# Case Study: An Antibody Fv on the Helical Face of a Bacterial Toxin

Polar and charged helical surfaces are hard to recognize. Acidic and basic side chains alternate over short distances, greasy patches between them are small, and every charge on the binder must find its opposite. The target here is a type II toxin-antitoxin mRNA interferase toxin of the RelE/StbE family, from Candidatus Uhrbacteria. The binder is an antibody Fv.

Target sequence: MYVIVPSKRFRRQVKQLRKADSKLLDQLNGAIETLRLGKTLPRQNNDHSLMGSMRKFRECHIAPDWLLIYRKDEKVLLLELTATGTHTKLFD

Starting design: VH: QVQLKESGPGLVAPSQSLSITCTVSGFSLTNYFVHWVRQPPGKGLEWLGMMVADGSTFYNSALKSRLSISKDNSKSQVFLKMNSLQTDDTAMYYCASTIVLLEEYKVYWGQGTSVTVSS VL: DIVMTQSPSSLAMSVGQKVTMNCKSSQSLSKNYDGKYYLAWYQQKPGQSPKLLIYFASNRDSGVPDRFIGSGSGTDFTLTISSVEAEDLADYFCQQYDSVPYTFGGGTKVEIK

A model of the two together, with the target as the first chain:
Amino acid sequence: MYVIVPSKRFRRQVKQLRKADSKLLDQLNGAIETLRLGKTLPRQNNDHSLMGSMRKFRECHIAPDWLLIYRKDEKVLLLELTATGTHTKLFD
Amino acid sequence: QVQLKESGPGLVAPSQSLSITCTVSGFSLTNYFVHWVRQPPGKGLEWLGMMVADGSTFYNSALKSRLSISKDNSKSQVFLKMNSLQTDDTAMYYCASTIVLLEEYKVYWGQGTSVTVSS
Amino acid sequence: DIVMTQSPSSLAMSVGQKVTMNCKSSQSLSKNYDGKYYLAWYQQKPGQSPKLLIYFASNRDSGVPDRFIGSGSGTDFTLTISSVEAEDLADYFCQQYDSVPYTFGGGTKVEIK
Repeated sequence: MYVIVPSKRFRRQVKQLRKADSKLLDQLNGAIETLRLGKTLPRQNNDHSLMGSMRKFRECHIAPDWLLIYRKDEKVLLLELTATGTHTKLFD
Repeated sequence: QVQLKESGPGLVAPSQSLSITCTVSGFSLTNYFVHWVRQPPGKGLEWLGMMVADGSTFYNSALKSRLSISKDNSKSQVFLKMNSLQTDDTAMYYCASTIVLLEEYKVYWGQGTSVTVSS
Repeated sequence: DIVMTQSPSSLAMSVGQKVTMNCKSSQSLSKNYDGKYYLAWYQQKPGQSPKLLIYFASNRDSGVPDRFIGSGSGTDFTLTISSVEAEDLADYFCQQYDSVPYTFGGGTKVEIK
């Protein structure tokens, strides 16, 4: 099982999401727990590697325009939670 | 309004297989994990296994060779199959659903279904 | 597999007394990102399904009375009923949900004199 390591950015974004949309928060938590248990996400999450300099990171869709950016280190079993939010908020 | 209900055979002969159905309502099987737990009469709880969001499964290490969990999303049903039953498999069998939230953990239990293994 | 060991196996108390029961894991449990351990406590009244009391070792589930107090860290966890009531007659189980296979403790039976 993976040890969760959230970024400062991720913690703040989750705080904001908790206030704004509890259903979306449930979906985010379900995805994180699936990853923590060492499993892949369902097809509907469209989980994939990012491109270029960010290729060590993965992106998945919690909802059509709500993303989770994360990184797994399988050697030391770390799950780094980098950011969550809309595509614009994360990449603009 | 999350609800789970187990349905099973009641009585099973030794060496036969057990099949139990868990029918769920009030949540999507794609977002919640479903567990199977049993309890022999007068004894403690024993976790049998679970199905996670991607449909893959984990099993109790001692029982793994005899267990199978599957689902039918369109019917909102999760199935437990256990092979080669013996009398010490007599127990109440429960299904339960869970989701881990950031600051909370939600667990919903079915009522359980009694299974007696006897000739 | 993580083995969960509960003590005592049973106890009997009068209404108003403090009840303390322990749960020990065979290895240190992990924490979530809020630093809380993946440990739950369940109550099971006679003839009923289990009910979640405590999650993340110390958080009470919705509707659980304040007299139920979960505490502990690492390998050693405690459920306390600060002033036991007649309705608290039940079996109590701890469970780790840190790693698969998930495992329950053997239970503590609480009787009311």

Binder residues carry the prefix H: or L: for heavy or light chain; target residues have none. Numbering is sequential along each chain. All structures and binding effects described here are computed, and none has been confirmed by experiment.

The target's helices present acidic D26 and E33, basic R11, R18 and R36, and hydrophobic F10, L25 and L37. Loop residues M1, K39 and P42 lie at the edges. In the starting design the heavy chain covers D26 to P42, while the light chain reaches R11, R36 and M1. Each design below alters the parent sequence, meaning the best one so far.

## 1. H:F33W and H:F58K

In CDR-H1, H:F33 packs against target E33 and L37; in CDR-H2, H:F58 lies on K39. The edits enlarge the first ring and replace the second with a lysine.

Predicted affinity decreases greatly, and the parent sequence stays. The model settles on no reliable placement for either new side chain. One likely contributor is repulsion between H:K58 and the target's K39, though the pair cannot be separated.

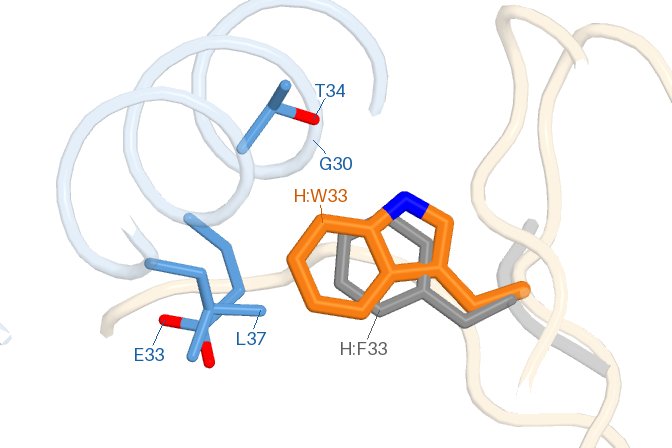
H:F33W (orange) over the old phenylalanine (gray), laid onto the earlier pose, with target G30, E33, T34 and L37 in blue. Dashes in these pictures mark polar contacts in a single prediction; some don't hold up in repeat predictions, and the text doesn't count them.

## 2. L:Y38T

L:Y38, in CDR-L1, rests its ring on target R36. This edit substitutes a small threonine.

The modelled interaction gets much weaker, so the edit is dropped. L:T38 has no dependable position in the prediction. Threonine probably offers too little surface to replace the ring's contact with the long arginine.

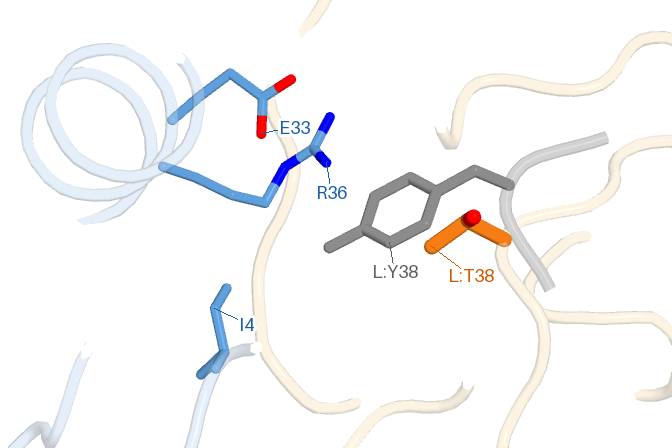
L:Y38T near target I4, E33 and R36.

## 3. H:L102Y and H:E103Y

Both edits put tyrosines in CDR-H3. H:L102 packs on target V14, and H:E103 only grazes R18.

Predicted binding is essentially unchanged, and the parent sequence is kept. H:Y102 touches V14 and L25, and H:Y103 covers R18. L:Y33 also gains F10, L81 and a hydrogen bond to N29, while H:L101 loses N29. These contacts alone do not explain why so many additions bring no net benefit.

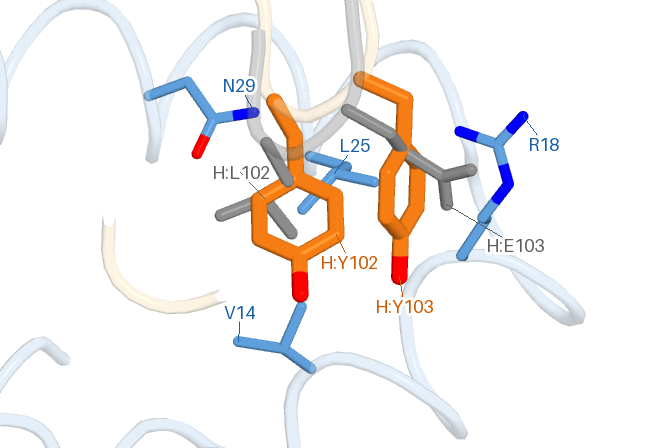
H:L102Y and H:E103Y beside target V14, R18, L25 and N29.

## 4. H:S56D and H:L102I

H:S56, in CDR-H2, packs on target K39; H:L102 again starts on V14. One edit adds a negative charge, the other reshapes a hydrophobic side chain.

The combination is computed to be favorable, a plain gain, and both edits are carried forward. H:D56 forms a salt bridge with K39, and H:I102 moves to L25 and N29. L:Y33 gains F10, V14 and a hydrogen bond to N29, while H:L101 loses N29. Opposite charges at K39 plausibly help, but the two edits are not isolated.

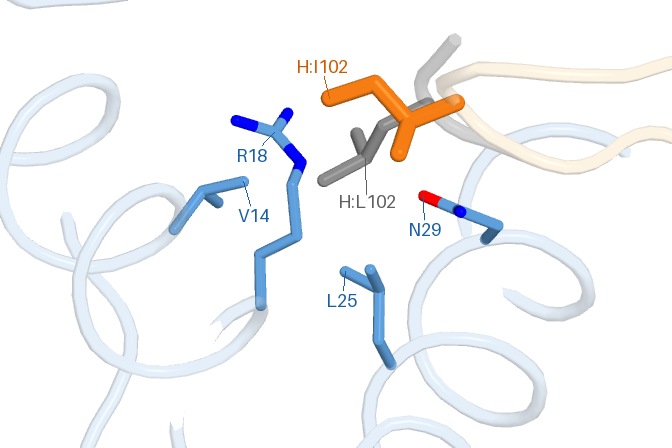
H:L102I near target V14, R18, L25 and N29.

## 5. L:S30R

L:S30, in CDR-L1, makes a small contact with target V3. The edit installs a long, charged arginine.

Predicted affinity falls sharply, and the parent sequence stands. The arginine finds no reliable placement. Its size is a likely problem where a compact serine sat.

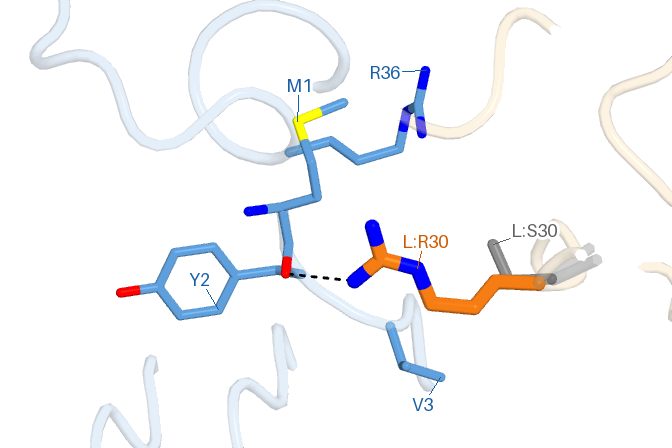
L:S30R beside target M1, Y2, V3 and R36.

## 6. L:S30L and L:Y33I

L:S30 is tested again, now as leucine, together with L:Y33 from the same loop. The tyrosine packs on target P6, F10, V14, I32 and L81 and hydrogen-bonds to N29.

The pair is computed to be strongly unfavorable and is not kept. Neither new side chain is placed with confidence. Isoleucine has neither the ring nor the hydroxyl of L:Y33, which may cost much of that broad contact, but the larger residue at L:30 could contribute too.

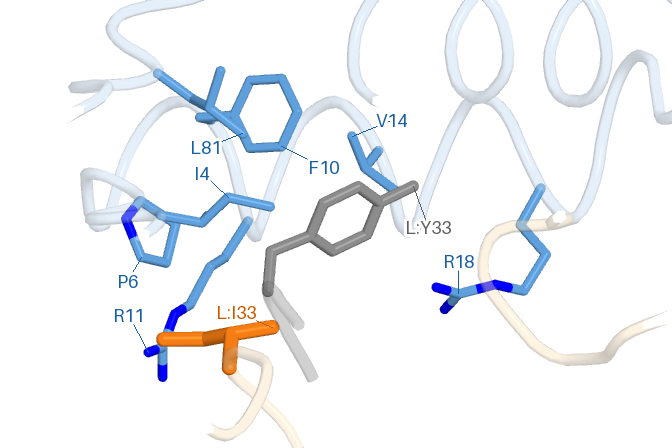
L:Y33I laid onto the earlier pose, with target I4, P6, F10, R11, V14, R18 and L81.

## 7. H:M50L and H:D54A

These CDR-H2 edits shorten two side chains. H:M50 packs on target L37, and H:D54 lightly touches T40.

Predicted binding is reduced, and the parent sequence remains. H:L50 now barely meets L37, while H:A54 packs on P42. Elsewhere, H:F33 loses L37 and H:D56 loses its salt bridge with K39. Those losses fit the weaker prediction, without showing which edit causes them.

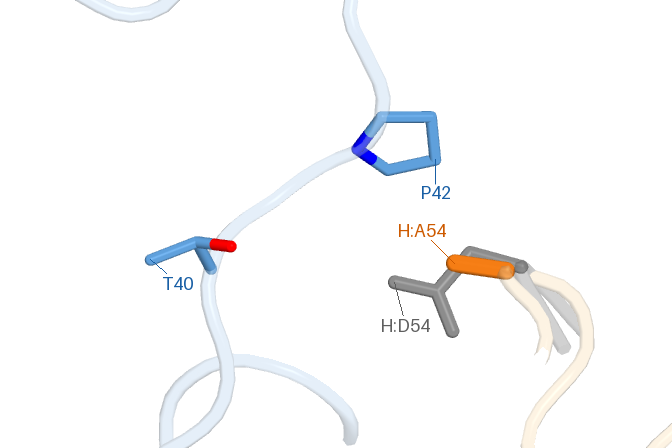
H:D54A near target T40 and P42.

## 8. H:L101G

This single edit removes the whole side chain of H:L101, which packs on target D26 from CDR-H3.

The modelled interaction gets much stronger, and H:L101G joins the parent sequence. The binder shifts on the target: H:G101 only brushes N29, but H:F33 gains T34, H:I99 gains D26 and H:I102 gains F10. Three contacts disappear: H:M50 with L37, H:I102 with L25, and the H:D56 salt bridge with K39. Glycine's small size and flexibility may let the loop settle differently.

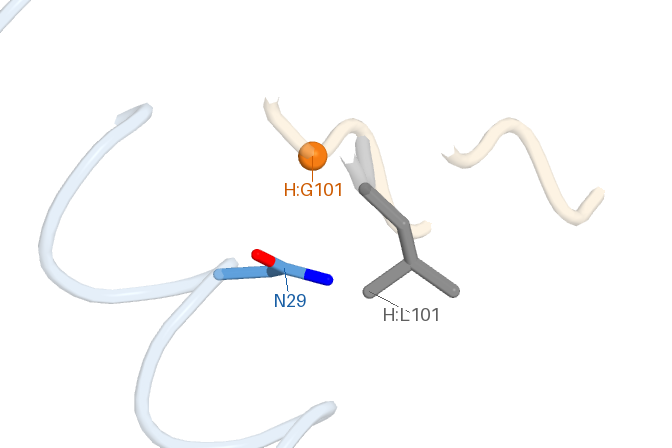
H:L101G at target N29, with the old binder laid onto the new pose.

## 9. L:Y38F and L:Y97W

L:Y38 packs on target R36, and L:Y97, in CDR-L3, gives R36 a hydrogen bond from its backbone. Both edits keep an aromatic ring.

Predicted affinity decreases, and neither edit is adopted. Both new residues barely touch R36. The backbone hydrogen bond from L:D98 to R36 and the packing of L:S99 on M1 also vanish, though H:M50 regains L37. The weaker hold on R36 is a reasonable explanation, shared between the edits.

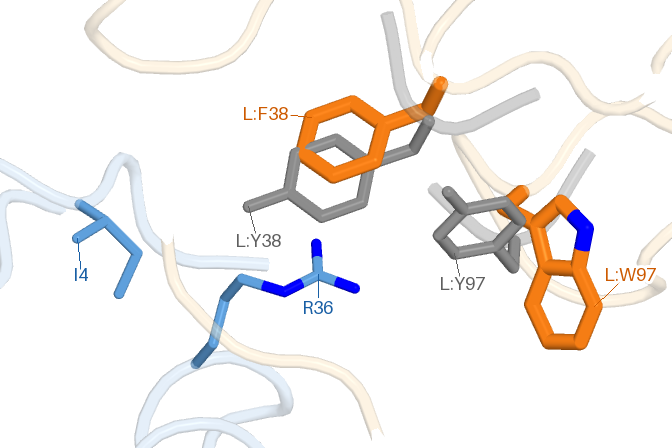
L:Y38F and L:Y97W around target I4 and R36.

## 10. H:D56G and H:I99Q

H:D56 packs on target K39, and H:I99, in CDR-H3, packs on D26. The edits remove one side chain and make the other polar.

Predicted binding is reduced, so the parent sequence is retained. H:G56 has no steady target contact. H:Q99 packs on D26 and N29 and hydrogen-bonds to the D26 backbone. The visible loss is therefore at K39, where an acidic partner is gone, but the pairing leaves the cause open.

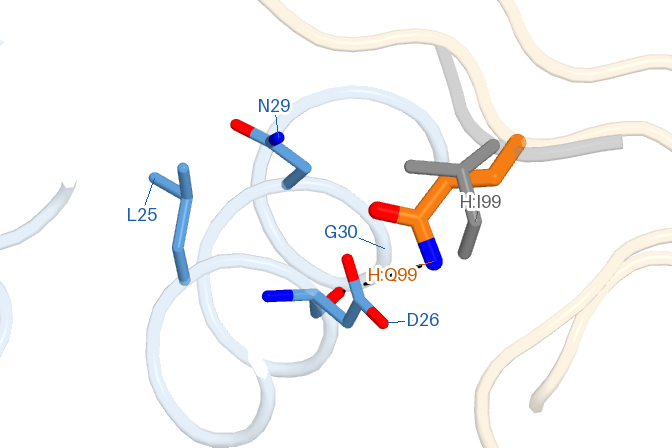
H:I99Q near target L25, D26, N29 and G30.

## 11. H:F33M and H:V100P

H:F33 now packs on target E33, T34 and L37, and H:V100 in CDR-H3 packs on E33. The edits bring in a flexible methionine and a rigid proline.

The modelled interaction becomes far weaker, and both edits are discarded. H:M33 keeps only E33. H:P100 still packs there and adds a backbone hydrogen bond to N29. Losing the ring's wider contact may matter, as may the proline's rigidity.

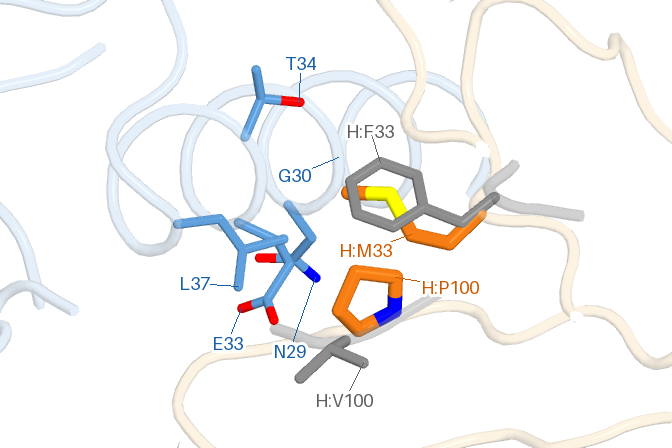
H:F33M and H:V100P beside target N29, G30, E33, T34 and L37.

## 12. H:I99V and H:E104G

Both edits trim CDR-H3. H:I99 packs on target D26; H:E104 forms a salt bridge with R18 and a hydrogen bond to N29.

The pair is computed to be unfavorable, and the parent sequence holds. Neither H:V99 nor H:G104 keeps a steady contact. Loss of the negative charge facing R18 is a likely contributor, alongside the shorter residue at H:99.

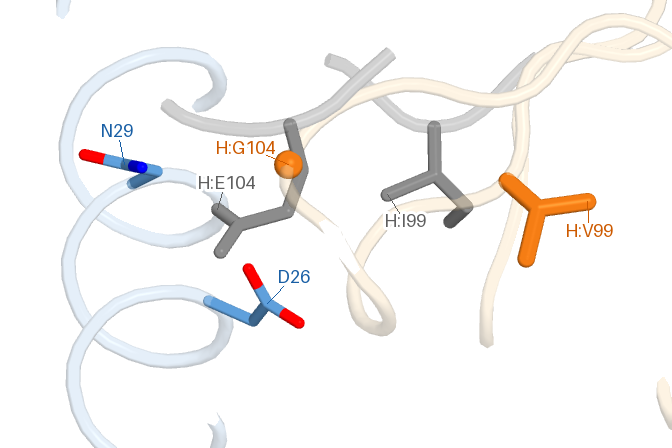
H:I99V and H:E104G near target D26 and N29, with the old binder laid onto the new pose.

## 13. H:F33D

Here H:F33 is changed alone, from a ring packed on target E33, T34 and L37 to an acid.

Predicted affinity drops severely, and the edit is not carried forward. H:D33 sits close to E33, a residue of like charge. H:D54 gains T34 and H:D56 regains its salt bridge with K39, yet neither makes up the loss. Repulsion and the missing ring probably both count.

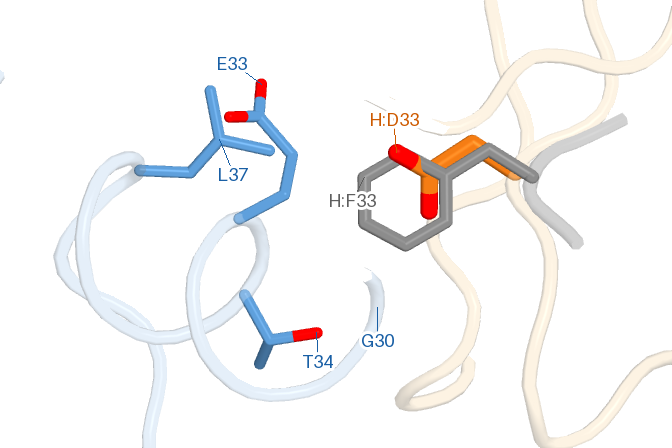
H:F33D facing target G30, E33, T34 and L37.

## 14. H:N31S and H:I99N

H:N31, in CDR-H1, packs on target Q27, and H:I99 packs on D26. The edits shorten one polar side chain and replace a greasy one with an amide.

Predicted binding is improved by a large margin, and both edits enter the parent sequence. H:S31 touches D26 and Q27. H:N99 packs on D26, hydrogen-bonds to its backbone and forms another hydrogen bond to N29; H:E104 gains L25. A polar side chain suits these polar neighbors, though H:N31S may share the credit.

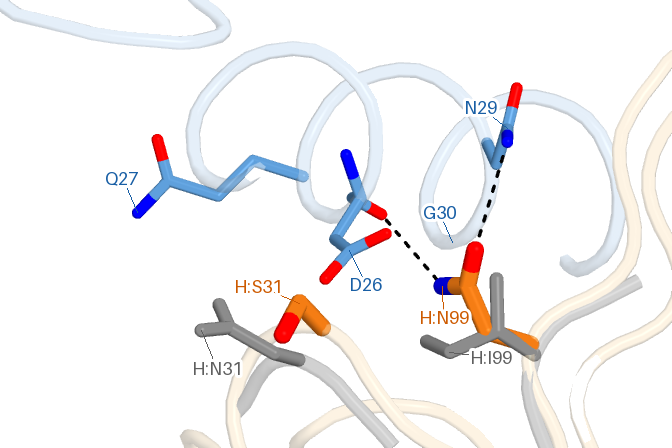
H:N31S and H:I99N around target D26, Q27, N29 and G30.

## 15. H:N99D and L:S99G

H:N99 holds target D26 and N29 as just described, while L:S99 in CDR-L3 packs on M1. The edits add a charge and delete a side chain.

The modelled interaction weakens greatly, and the parent sequence is unchanged. H:D99 keeps its N29 hydrogen bond but sits near like-charged D26; L:G99 barely reaches M1. H:E103 loses its salt bridge with R18, and H:E104 loses L25 and N29. New contacts from H:I102 to P6 and L:Y102 to E33 do not compensate. Charge repulsion at D26 is a likely factor.

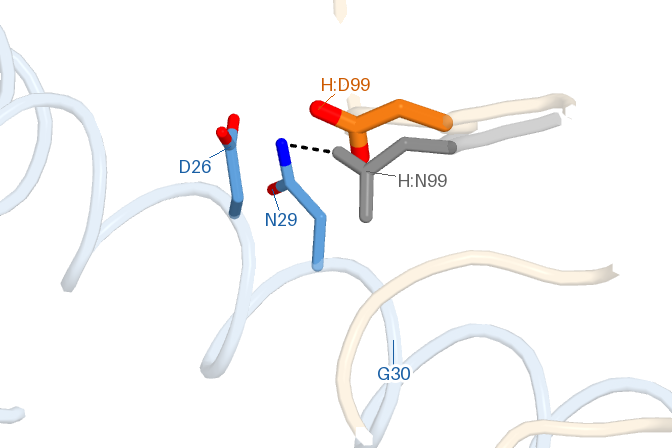
H:N99D near target D26, N29 and G30.

## 16. H:T30Y and H:F58N

H:T30, in CDR-H1, scarcely meets target Q27 and Q44. H:F58 packs on L37 and K39. One edit adds a ring, the other removes one.

Predicted binding is about the same, and neither edit is retained. H:Y30 packs on Q44, H:N58 hydrogen-bonds to K39, and H:V52 gains K39. New polar contacts may offset the lost packing on L37.

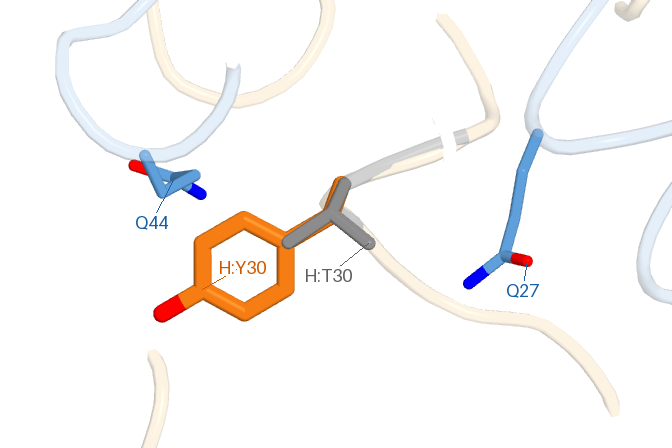
H:T30Y near target Q27 and Q44.

## 17. H:Y32Q and H:N99Q

H:Y32, in CDR-H1, packs on and hydrogen-bonds to target D26, next to H:N99's contacts with D26 and N29. Both edits introduce glutamine.

The combination is computed to be highly unfavorable and is set aside. H:Q32 hardly touches D26. H:Q99 keeps its hydrogen bond to the D26 backbone but only packs on N29. H:E103 loses R18 and H:E104 loses L25, while H:I102 gains P6. The missing tyrosine ring probably contributes.

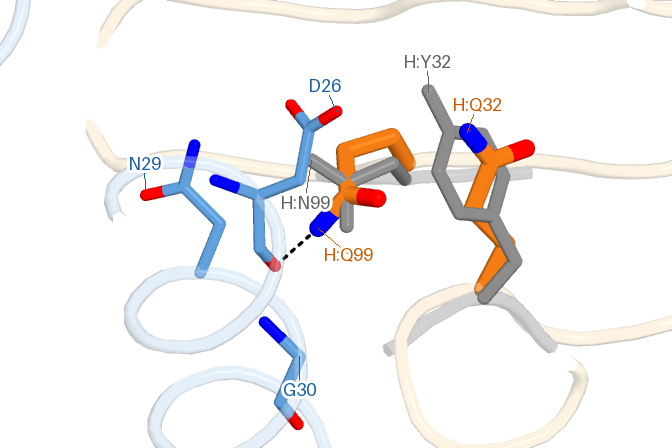
H:Y32Q and H:N99Q beside target D26, N29 and G30.

## 18. H:Y32F and H:N99D

The same two positions change again: H:Y32 loses only its hydroxyl, and H:N99 becomes an acid.

Predicted affinity decreases, and the parent sequence stays. H:F32 still packs on target D26 without the hydrogen bond. H:D99 retains N29 but places like charge near D26. Contacts from H:D56 to K39, H:E103 to R18 and H:E104 to L25 are lost; H:I102 gains P6. Both the lost hydrogen bond and the added charge fit the decline.

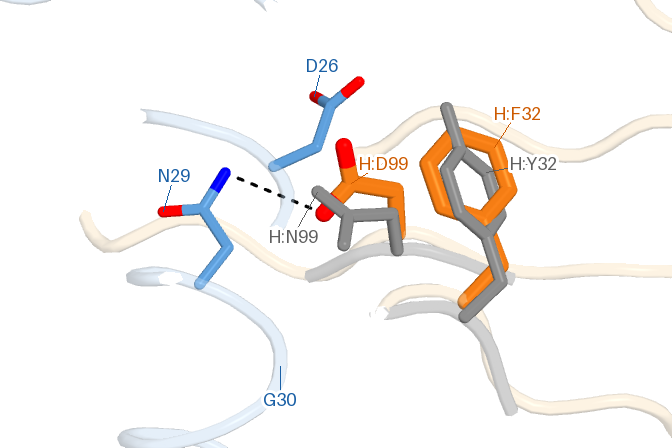
H:Y32F and H:N99D near target D26, N29 and G30.

## The resulting design

The best design carries H:N31S, H:S56D, H:I99N, H:L101G and H:L102I, and its predicted binding is far stronger than that of the starting design.

Final design: VH: QVQLKESGPGLVAPSQSLSITCTVSGFSLTSYFVHWVRQPPGKGLEWLGMMVADGDTFYNSALKSRLSISKDNSKSQVFLKMNSLQTDDTAMYYCASTNVGIEEYKVYWGQGTSVTVSS VL: DIVMTQSPSSLAMSVGQKVTMNCKSSQSLSKNYDGKYYLAWYQQKPGQSPKLLIYFASNRDSGVPDRFIGSGSGTDFTLTISSVEAEDLADYFCQQYDSVPYTFGGGTKVEIK

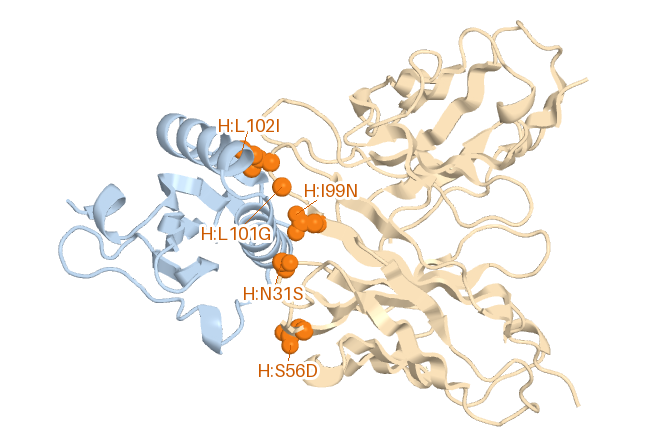
The whole final complex, with the target pale blue, the binder pale orange and the side chains changed from the start as orange spheres.

## What this target wants from a binder

Around target D26 and N29, the predictions favor polar, uncharged contact. Asparagine at H:99 belongs to the strongest design; valine, glutamine and aspartate there all accompany weaker predictions, though always beside a second edit. Tyrosine at H:32 is worth keeping, with the same caution.

Against E33, T34 and L37, the favored residue at H:33 is phenylalanine. Aspartate alone is sharply unfavorable, and tryptophan and methionine fare badly in pairs.

The basic residues call for acids: H:D56 at K39, and H:E103 and H:E104 at R18. Lysine facing K39 is best avoided, while asparagine at H:58 appears tolerable. At R36, L:Y38 deserves protection, since threonine alone costs much of the predicted affinity.

Compact residues matter too. Glycine at H:101 is strongly favored on its own evidence, and L:S30 should stay small, as arginine alone is poorly accepted. L:Y33 is best left as the tyrosine that spans the hydrophobic patch.

Finally, extra contacts are not a sufficient goal. Some designs gain several without any predicted benefit, and the large gain at H:101 comes from removing a side chain.